The target was a laccase domain-containing protein from Helicobacter bilis, possibly a single domain of it. Its binding site comprised several strands with neighbouring helices and loops. Every structure and binding outcome described here was computed rather than measured.

Target sequence: MSMVADCNPILVYAKSQNVFAVLHAGRLGVCSKILTHALMLFMRDYGVKTQDICIFIGASIRKCCYKIDKNLALKLIQEFGEKYVICENNSYKFDMIGLLCDEIESFDISLSQVEIYPNCSCCDESYFSYRKENVTGRFGLFANLCD

Starting minibinder, 71 residues: RILDESDDTVIVELEDGSIIIVMVDPDDRDDLPIFDDGKSVEVNFDGKNLRVDMRIDEDGRFKANVTEIEN

The two are predicted to dock like this:
Amino acid sequence: MSMVADCNPILVYAKSQNVFAVLHAGRLGVCSKILTHALMLFMRDYGVKTQDICIFIGASIRKCCYKIDKNLALKLIQEFGEKYVICENNSYKFDMIGLLCDEIESFDISLSQVEIYPNCSCCDESYFSYRKENVTGRFGLFANLCD
Amino acid sequence: RILDESDDTVIVELEDGSIIIVMVDPDDRDDLPIFDDGKSVEVNFDGKNLRVDMRIDEDGRFKANVTEIEN
């Protein structure tokens, strides 16, 4: 039952320029590196320096719950390597957060500049029932997983 | 207020001069609703409280609306 629950809401913020990017990054967006496109826009078009970039990744389905089929797992391994695909007894899961973090570090952006909502949206009943708005105290990013 | 629009990106300038870039993966566009019940994201960061609504209009164009909300 893999409908459209694979969204990663991402906020990219440039302190020095009041520039914000709000990304809807599903599995396809993560794999096509939508975050890289946003970062290049910040640096190329707005002159943002990497030290001024802050990134927040909101609640999303995490590697503990995000099952994929074998054919997709093999394609992801071929494209990105084995690191992001978790194999357990003929069950495959995809670590989108791991891919995003390595992508961020490839720009020499320290993970100290990154905040990741700690709970899986699949496991967190309060997120689905109450739609929490500000979990971290400084950042809040919630997607409406409509319909 | 809208500075740029494309199939996967909307750039909006707020009244205070802030630039908001709303992006969607091209292959995820088909999951967005066609009417005003689109996906929304609420953003809270040091004195800014924004609601970003994302949808696809009747002509298949990506639309985004950014609203500042008071906390």

The binder's third strand paired with the target through backbone hydrogen bonds from Ile19, Ile21 and Met23 to target Asn18, Phe20, Val22 and His24. Its fourth and fifth strands, first helix and an adjoining loop added side-chain contacts. Each trial mutated the parent sequence, meaning the best binder found up to that point.

The first trial changed glutamate 42 to glutamine, phenylalanine 45 to leucine and valine 52 to serine, giving a variant predicted to associate less readily than the parent sequence. On the fourth strand, Gln42 gained a hydrogen bond to target Asn144, and Leu45 traded target Tyr13 for Leu11. On the fifth, Ser52 lost contact with target Val22, while binder Ile21 separated from target Phe42. Poorer hydrophobic packing may have outweighed the new bond, and the mutations were discarded.

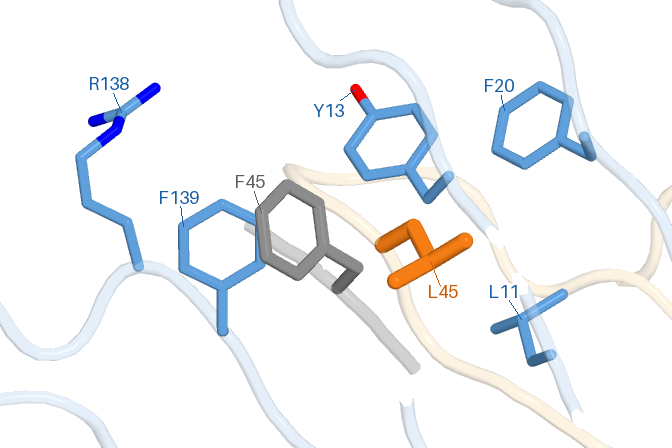
Phenylalanine 45 to leucine, with the old side chain in gray, the new in orange, and target residues including Leu11, Tyr13 and Phe20 in blue. Dashes in these pictures mark polar contacts in a single prediction; some don't hold up in repeat predictions, and the text doesn't count them.

For phenylalanine 45 to aspartate, the binding prediction was no appreciable change. Asp45 still touched target Phe20 but lost Tyr13, while binder Met54 reached target Val22. The aromatic ring thus appeared dispensable, although the parent sequence was retained.

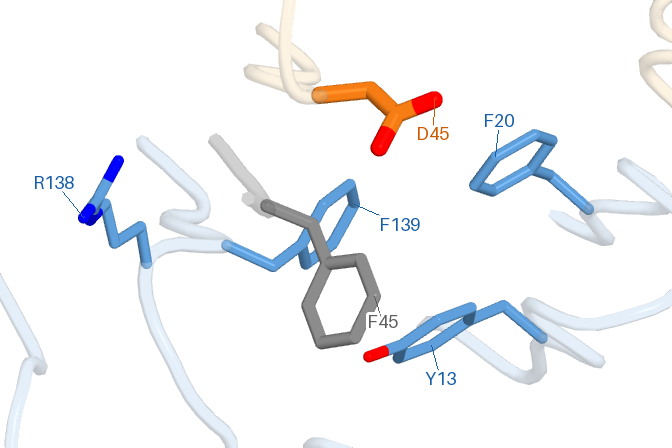
Phenylalanine 45 to aspartate, beside target Tyr13 and Phe20.

Following mutation of isoleucine 19 to alanine, aspartate 25 to isoleucine and phenylalanine 45 to tyrosine, predicted binding was greatly reduced, and the variant was dropped. It could not be placed reliably on the target. Alanine would offer less surface to target Val19 and Tyr46, and isoleucine could not reproduce the aspartate's hydrogen bond to target Ser32, but no single cause was isolated.

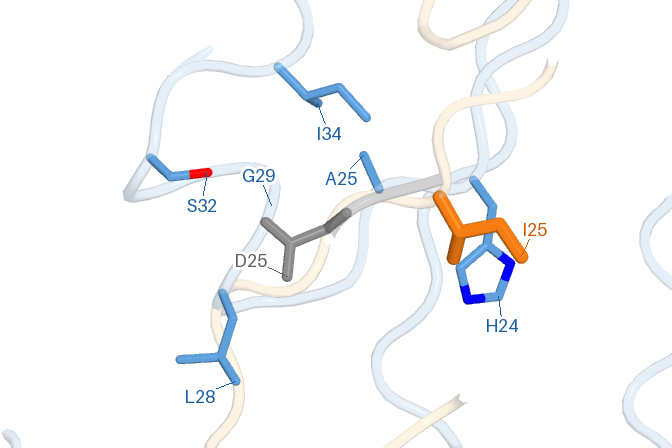
Aspartate 25 to isoleucine, with the variant overlaid on the earlier pose near target Gly29, Ser32 and Ile34.

Modelled binding after mutation of isoleucine 19 to valine was essentially unchanged, so the parent sequence stood. Valine, also branched and well suited to strands, preserved the backbone pairing and the packing against target Val19 and Tyr46.

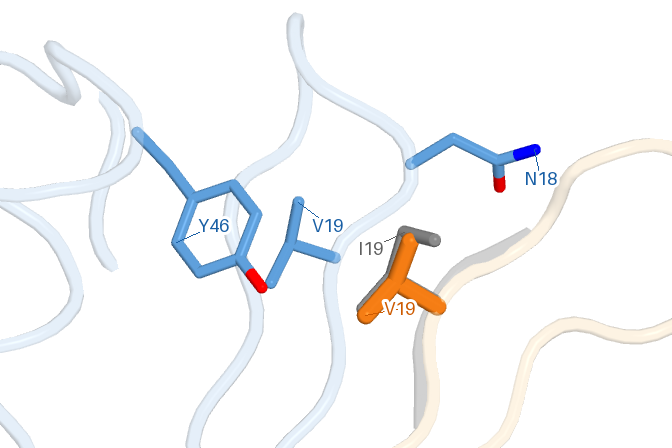
Isoleucine 19 to valine, with target Asn18, Val19 and Tyr46.

A variant combining aspartate 31 to glutamate with asparagine 44 to serine was expected to associate about as readily as the parent sequence. In the first helix, Glu31 reached target His24 with a hydrogen bond but also approached the like-charged target Asp6. Ser44 formed a backbone bond with target Gly140, and binder Asp46 a salt bridge with target Lys15. Repulsion may have offset these additions, and neither mutation was kept.

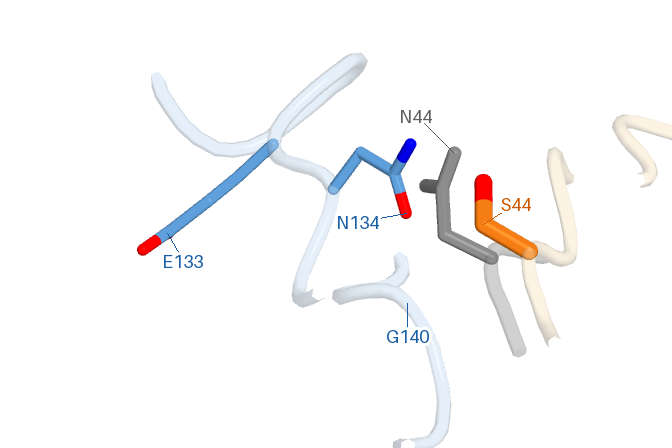
Asparagine 44 to serine, near target Glu133, Asn134 and Gly140.

The prediction for phenylalanine 45 to leucine alone was similar binding, and it was not adopted. Leu45 lay against target Leu11 and Phe20, while binder Val43 lost its contact with that leucine. This suggested that the first trial's loss involved the mutations at position 42 or 52.

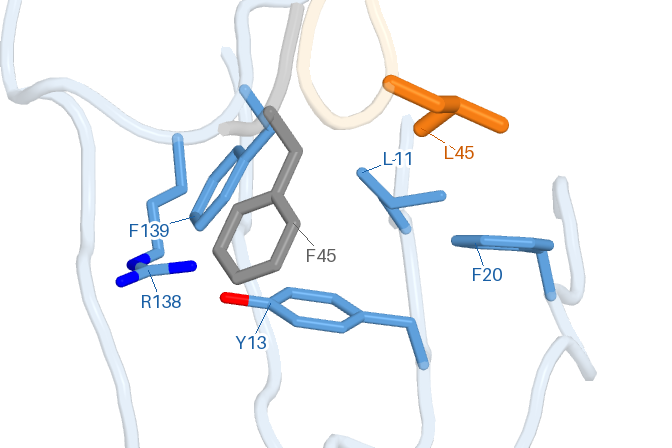
Phenylalanine 45 to leucine, among target Leu11, Tyr13 and Phe20.

Following mutation of isoleucine 19 to asparagine, isoleucine 21 to proline and aspartate 31 to alanine, computed binding fell sharply. No dependable bound arrangement emerged, and the variant was rejected. Proline lacks the amide hydrogen used in strand pairing, and asparagine is a polar replacement for a side chain that lay against target Val19 and Tyr46. Disruption of the third strand was therefore plausible, though the mutations were not tested separately.

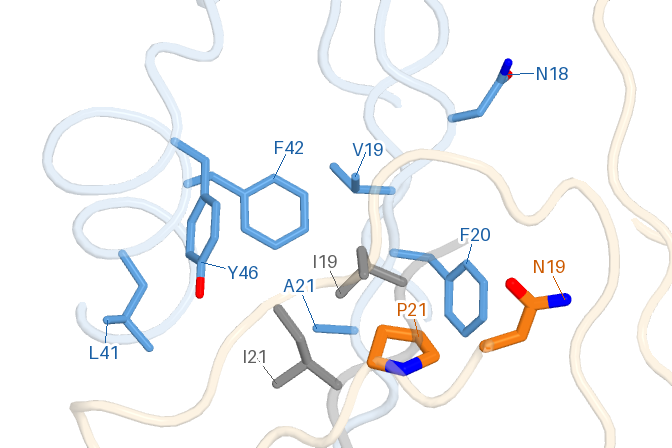
Isoleucine 21 to proline and isoleucine 19 to asparagine, with target Val19, Phe20, Leu41, Phe42 and Tyr46.

Predicted binding after mutation of asparagine 44 to aspartate stayed level, leaving the parent sequence in place. The asparagine had only grazed target Arg138 and Phe139, and the aspartate made no persistent contact, so there was probably little to lose.

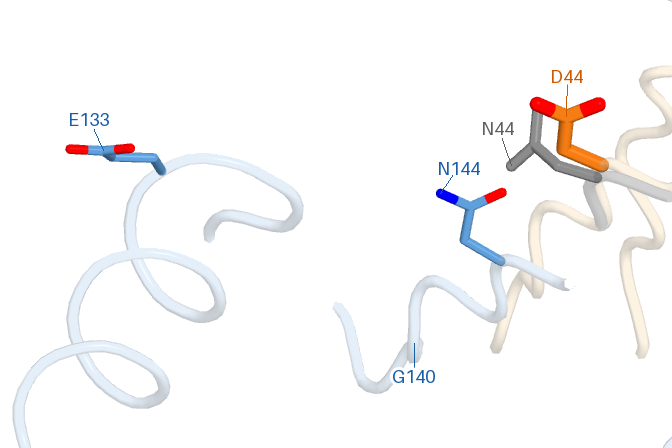
Asparagine 44 to aspartate, near target Glu133, Gly140 and Asn144.

The glutamate 42 to aspartate variant was modelled as associating about as readily as the parent sequence and was set aside. The shorter side chain gave up a marginal contact with target Leu141, and binder Val41 parted from target Val22, apparently at little cost.

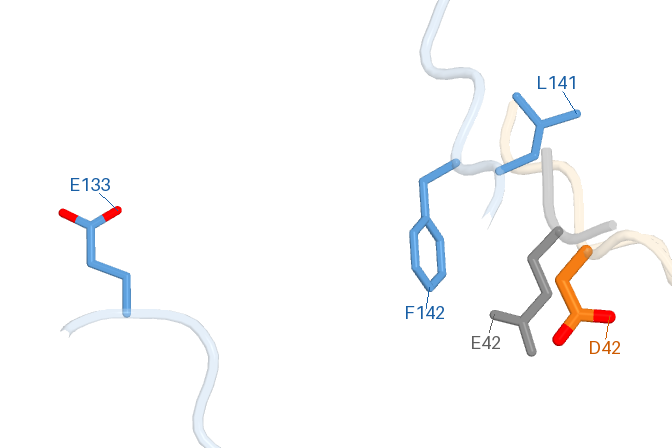
Glutamate 42 to aspartate, beside target Leu141 and Phe142.

For phenylalanine 45 to tyrosine, aspartate 46 to asparagine and lysine 48 to glutamine together, the binding prediction was no real change. Tyr45 kept target Phe20 and hydrogen-bonded to Asn18, but no longer packed against Tyr13. Gln48 lost the lysine's contact with target Phe20, and loop position 46 remained unengaged. These exchanges may have balanced, and none was carried forward.

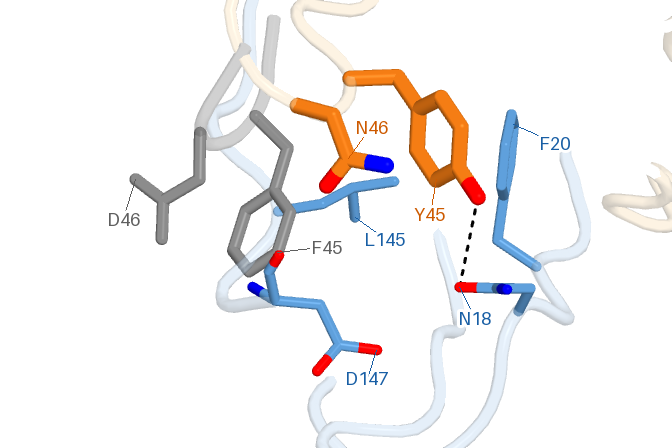
Phenylalanine 45 to tyrosine and aspartate 46 to asparagine, with the old binder overlaid on the new pose near target Asn18 and Phe20.

Following mutation of aspartate 25 to methionine, aspartate 27 to glutamate and aspartate 37 to glycine, predicted binding was enhanced. In the loop after the third strand, Met25 gave up the hydrogen bond to target Ser32 but added packing against target Ile34 and His37. The longer Glu27, in the first helix, took over bonding to that serine while staying against target Leu28. Gly37 made no lasting contact, and binder Asp46 gained a hydrogen bond to target Tyr13. Adding nonpolar packing while keeping the serine paired may have explained the gain, and all three mutations entered the parent sequence.

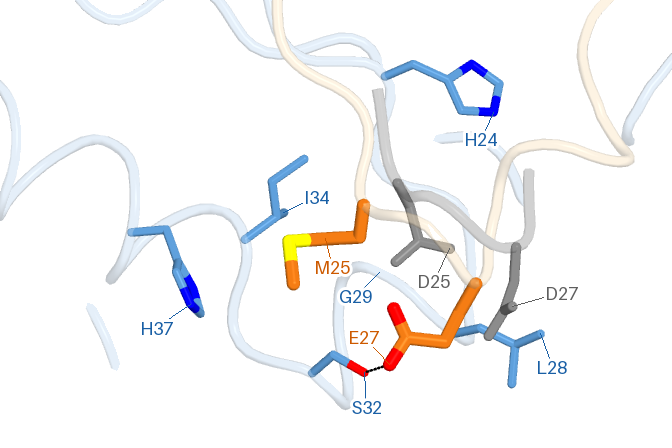
Aspartate 25 to methionine and aspartate 27 to glutamate, with target Leu28, Ser32, Ile34 and His37.

Computed binding after mutation of serine 6 to threonine was much the same. Neither residue engaged the target from this loop, and serine was retained.

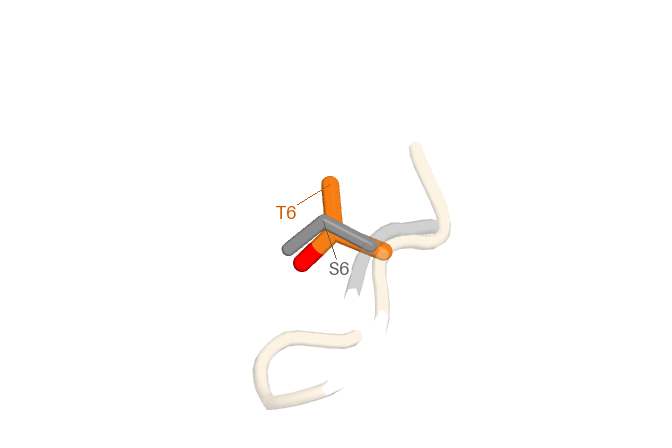
Serine 6 to threonine, with no target residue close enough to be drawn.

The leucine 32 to phenylalanine variant was predicted to associate about as readily as the parent sequence and was not kept. Both loop side chains rested on target His24, so the ring found no additional partner. Elsewhere, binder Glu42 gained target Phe142, while binder Phe45 and Asp46 lost contacts around target Tyr13.

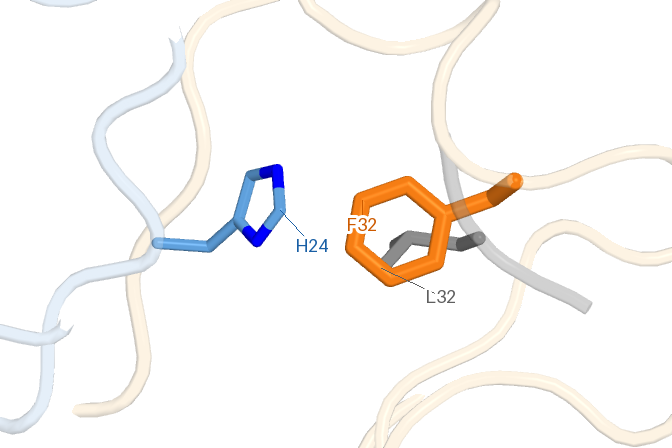
Leucine 32 to phenylalanine, beside target His24.

The binding prediction for lysine 39 to tyrosine was a gain. From the fourth strand, lysine had touched only target His24, whereas tyrosine also hydrogen-bonded to it and packed against target Cys7, Ala143 and Leu145. Nearby, binder Gly38 formed a backbone bond with target Cys146, and binder Val41 reached target Ala143. A ring bearing a hydroxyl appeared to suit this largely nonpolar patch edged by histidine, and the mutation joined the parent sequence.

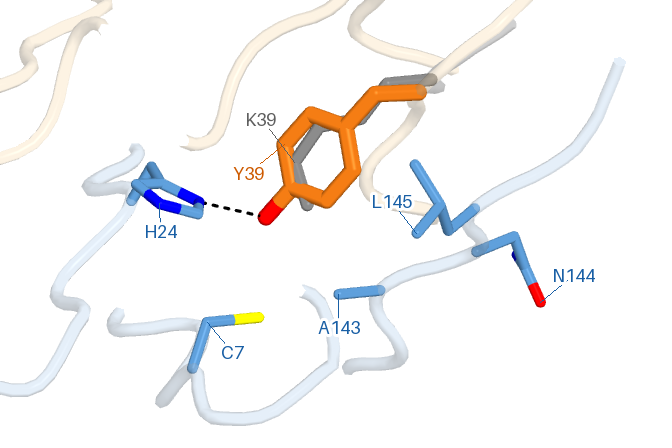
Lysine 39 to tyrosine, among target Cys7, His24, Ala143 and Leu145.

Following mutation of valine 12 to aspartate and valine 22 to isoleucine, predicted binding was greatly enhanced, and both were carried forward. Their own contacts did not explain this: position 12, on the second strand, stayed unengaged, and position 22, on the third, still only brushed target Val22. Binder Leu14 and Ile20 gained packing against target Phe20 and Val22 respectively, and binder Ser18 switched from hydrogen bonding to packing at target Asn18, while binder Phe45 and Val52 shed contacts. The sheet may have settled differently against the target.

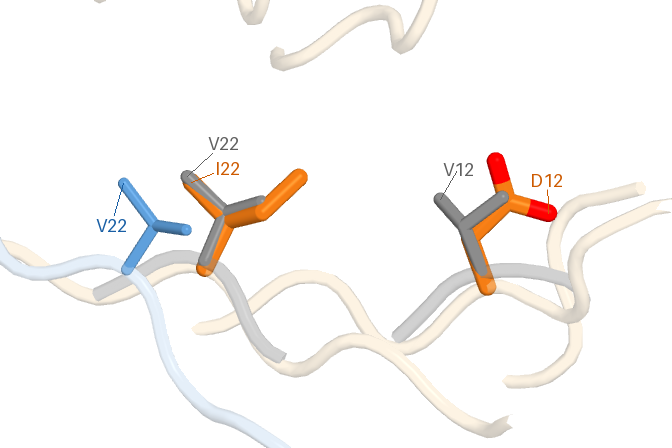
Valine 22 to isoleucine and valine 12 to aspartate in the binder, with target Val22.

Modelled binding after mutation of methionine 23 to valine and phenylalanine 35 to histidine was much reduced, and both were rejected. Val23 kept its backbone pairing but exchanged target Ala38 for Ile34, while loop residue His35 lost faint contacts with target Cys146 and Asp147. Binder Ile21, Val41 and Phe45 also separated from target Leu41, Ala143 and Phe20 respectively. The shorter, branched valine may have unsettled the packing, although a contribution from His35 could not be excluded.

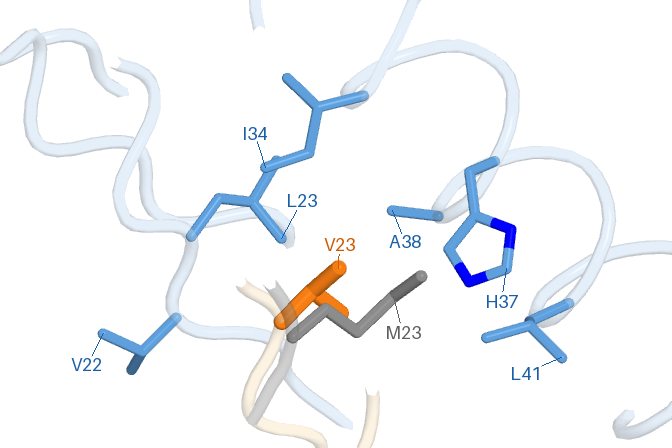
Methionine 23 to valine, with target Leu23, Ile34, His37 and Ala38.

The best design overall carried Asp12, Ile22, Met25, Glu27, Gly37 and Tyr39. Its interface was modelled with confidence, and its predicted binding was far better than that of the starting design.

Final sequence: RILDESDDTVIDELEDGSIIIIMVMPEDRDDLPIFDGGYSVEVNFDGKNLRVDMRIDEDGRFKANVTEIEN

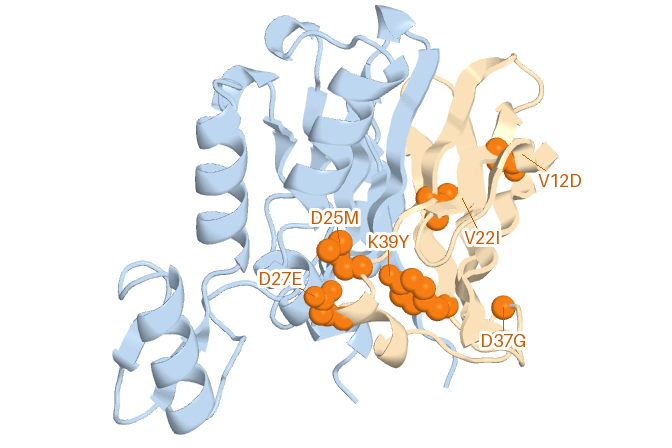
The final complex, with the target in pale blue, the binder in pale orange and the side chains that differ from the start as orange spheres.

Taken together, the predictions favored a binder that paired its third strand with target Asn18 to His24 and its fourth with target Gly140 to Asn144. Hydrophobic side chains at binder positions 19, 21 and 23 carried the central packing, with isoleucine or valine accepted at 19, and isoleucine and methionine retained at 21 and 23. Tyrosine at 39, combining packing with a hydrogen bond to target His24, was the only individually isolated gain. Methionine at 25 and glutamate at 27 were favored as a group with glycine at 37, as were aspartate at 12 and isoleucine at 22 as a pair. Position 45 tolerated varied chemistry, and conservative changes at 6, 42 and 44 mattered little. The predictions disfavored combinations that put alanine or asparagine at 19, proline at 21 or valine at 23, suggesting that the pairing strand should keep both its backbone hydrogen bonds and its nonpolar bulk.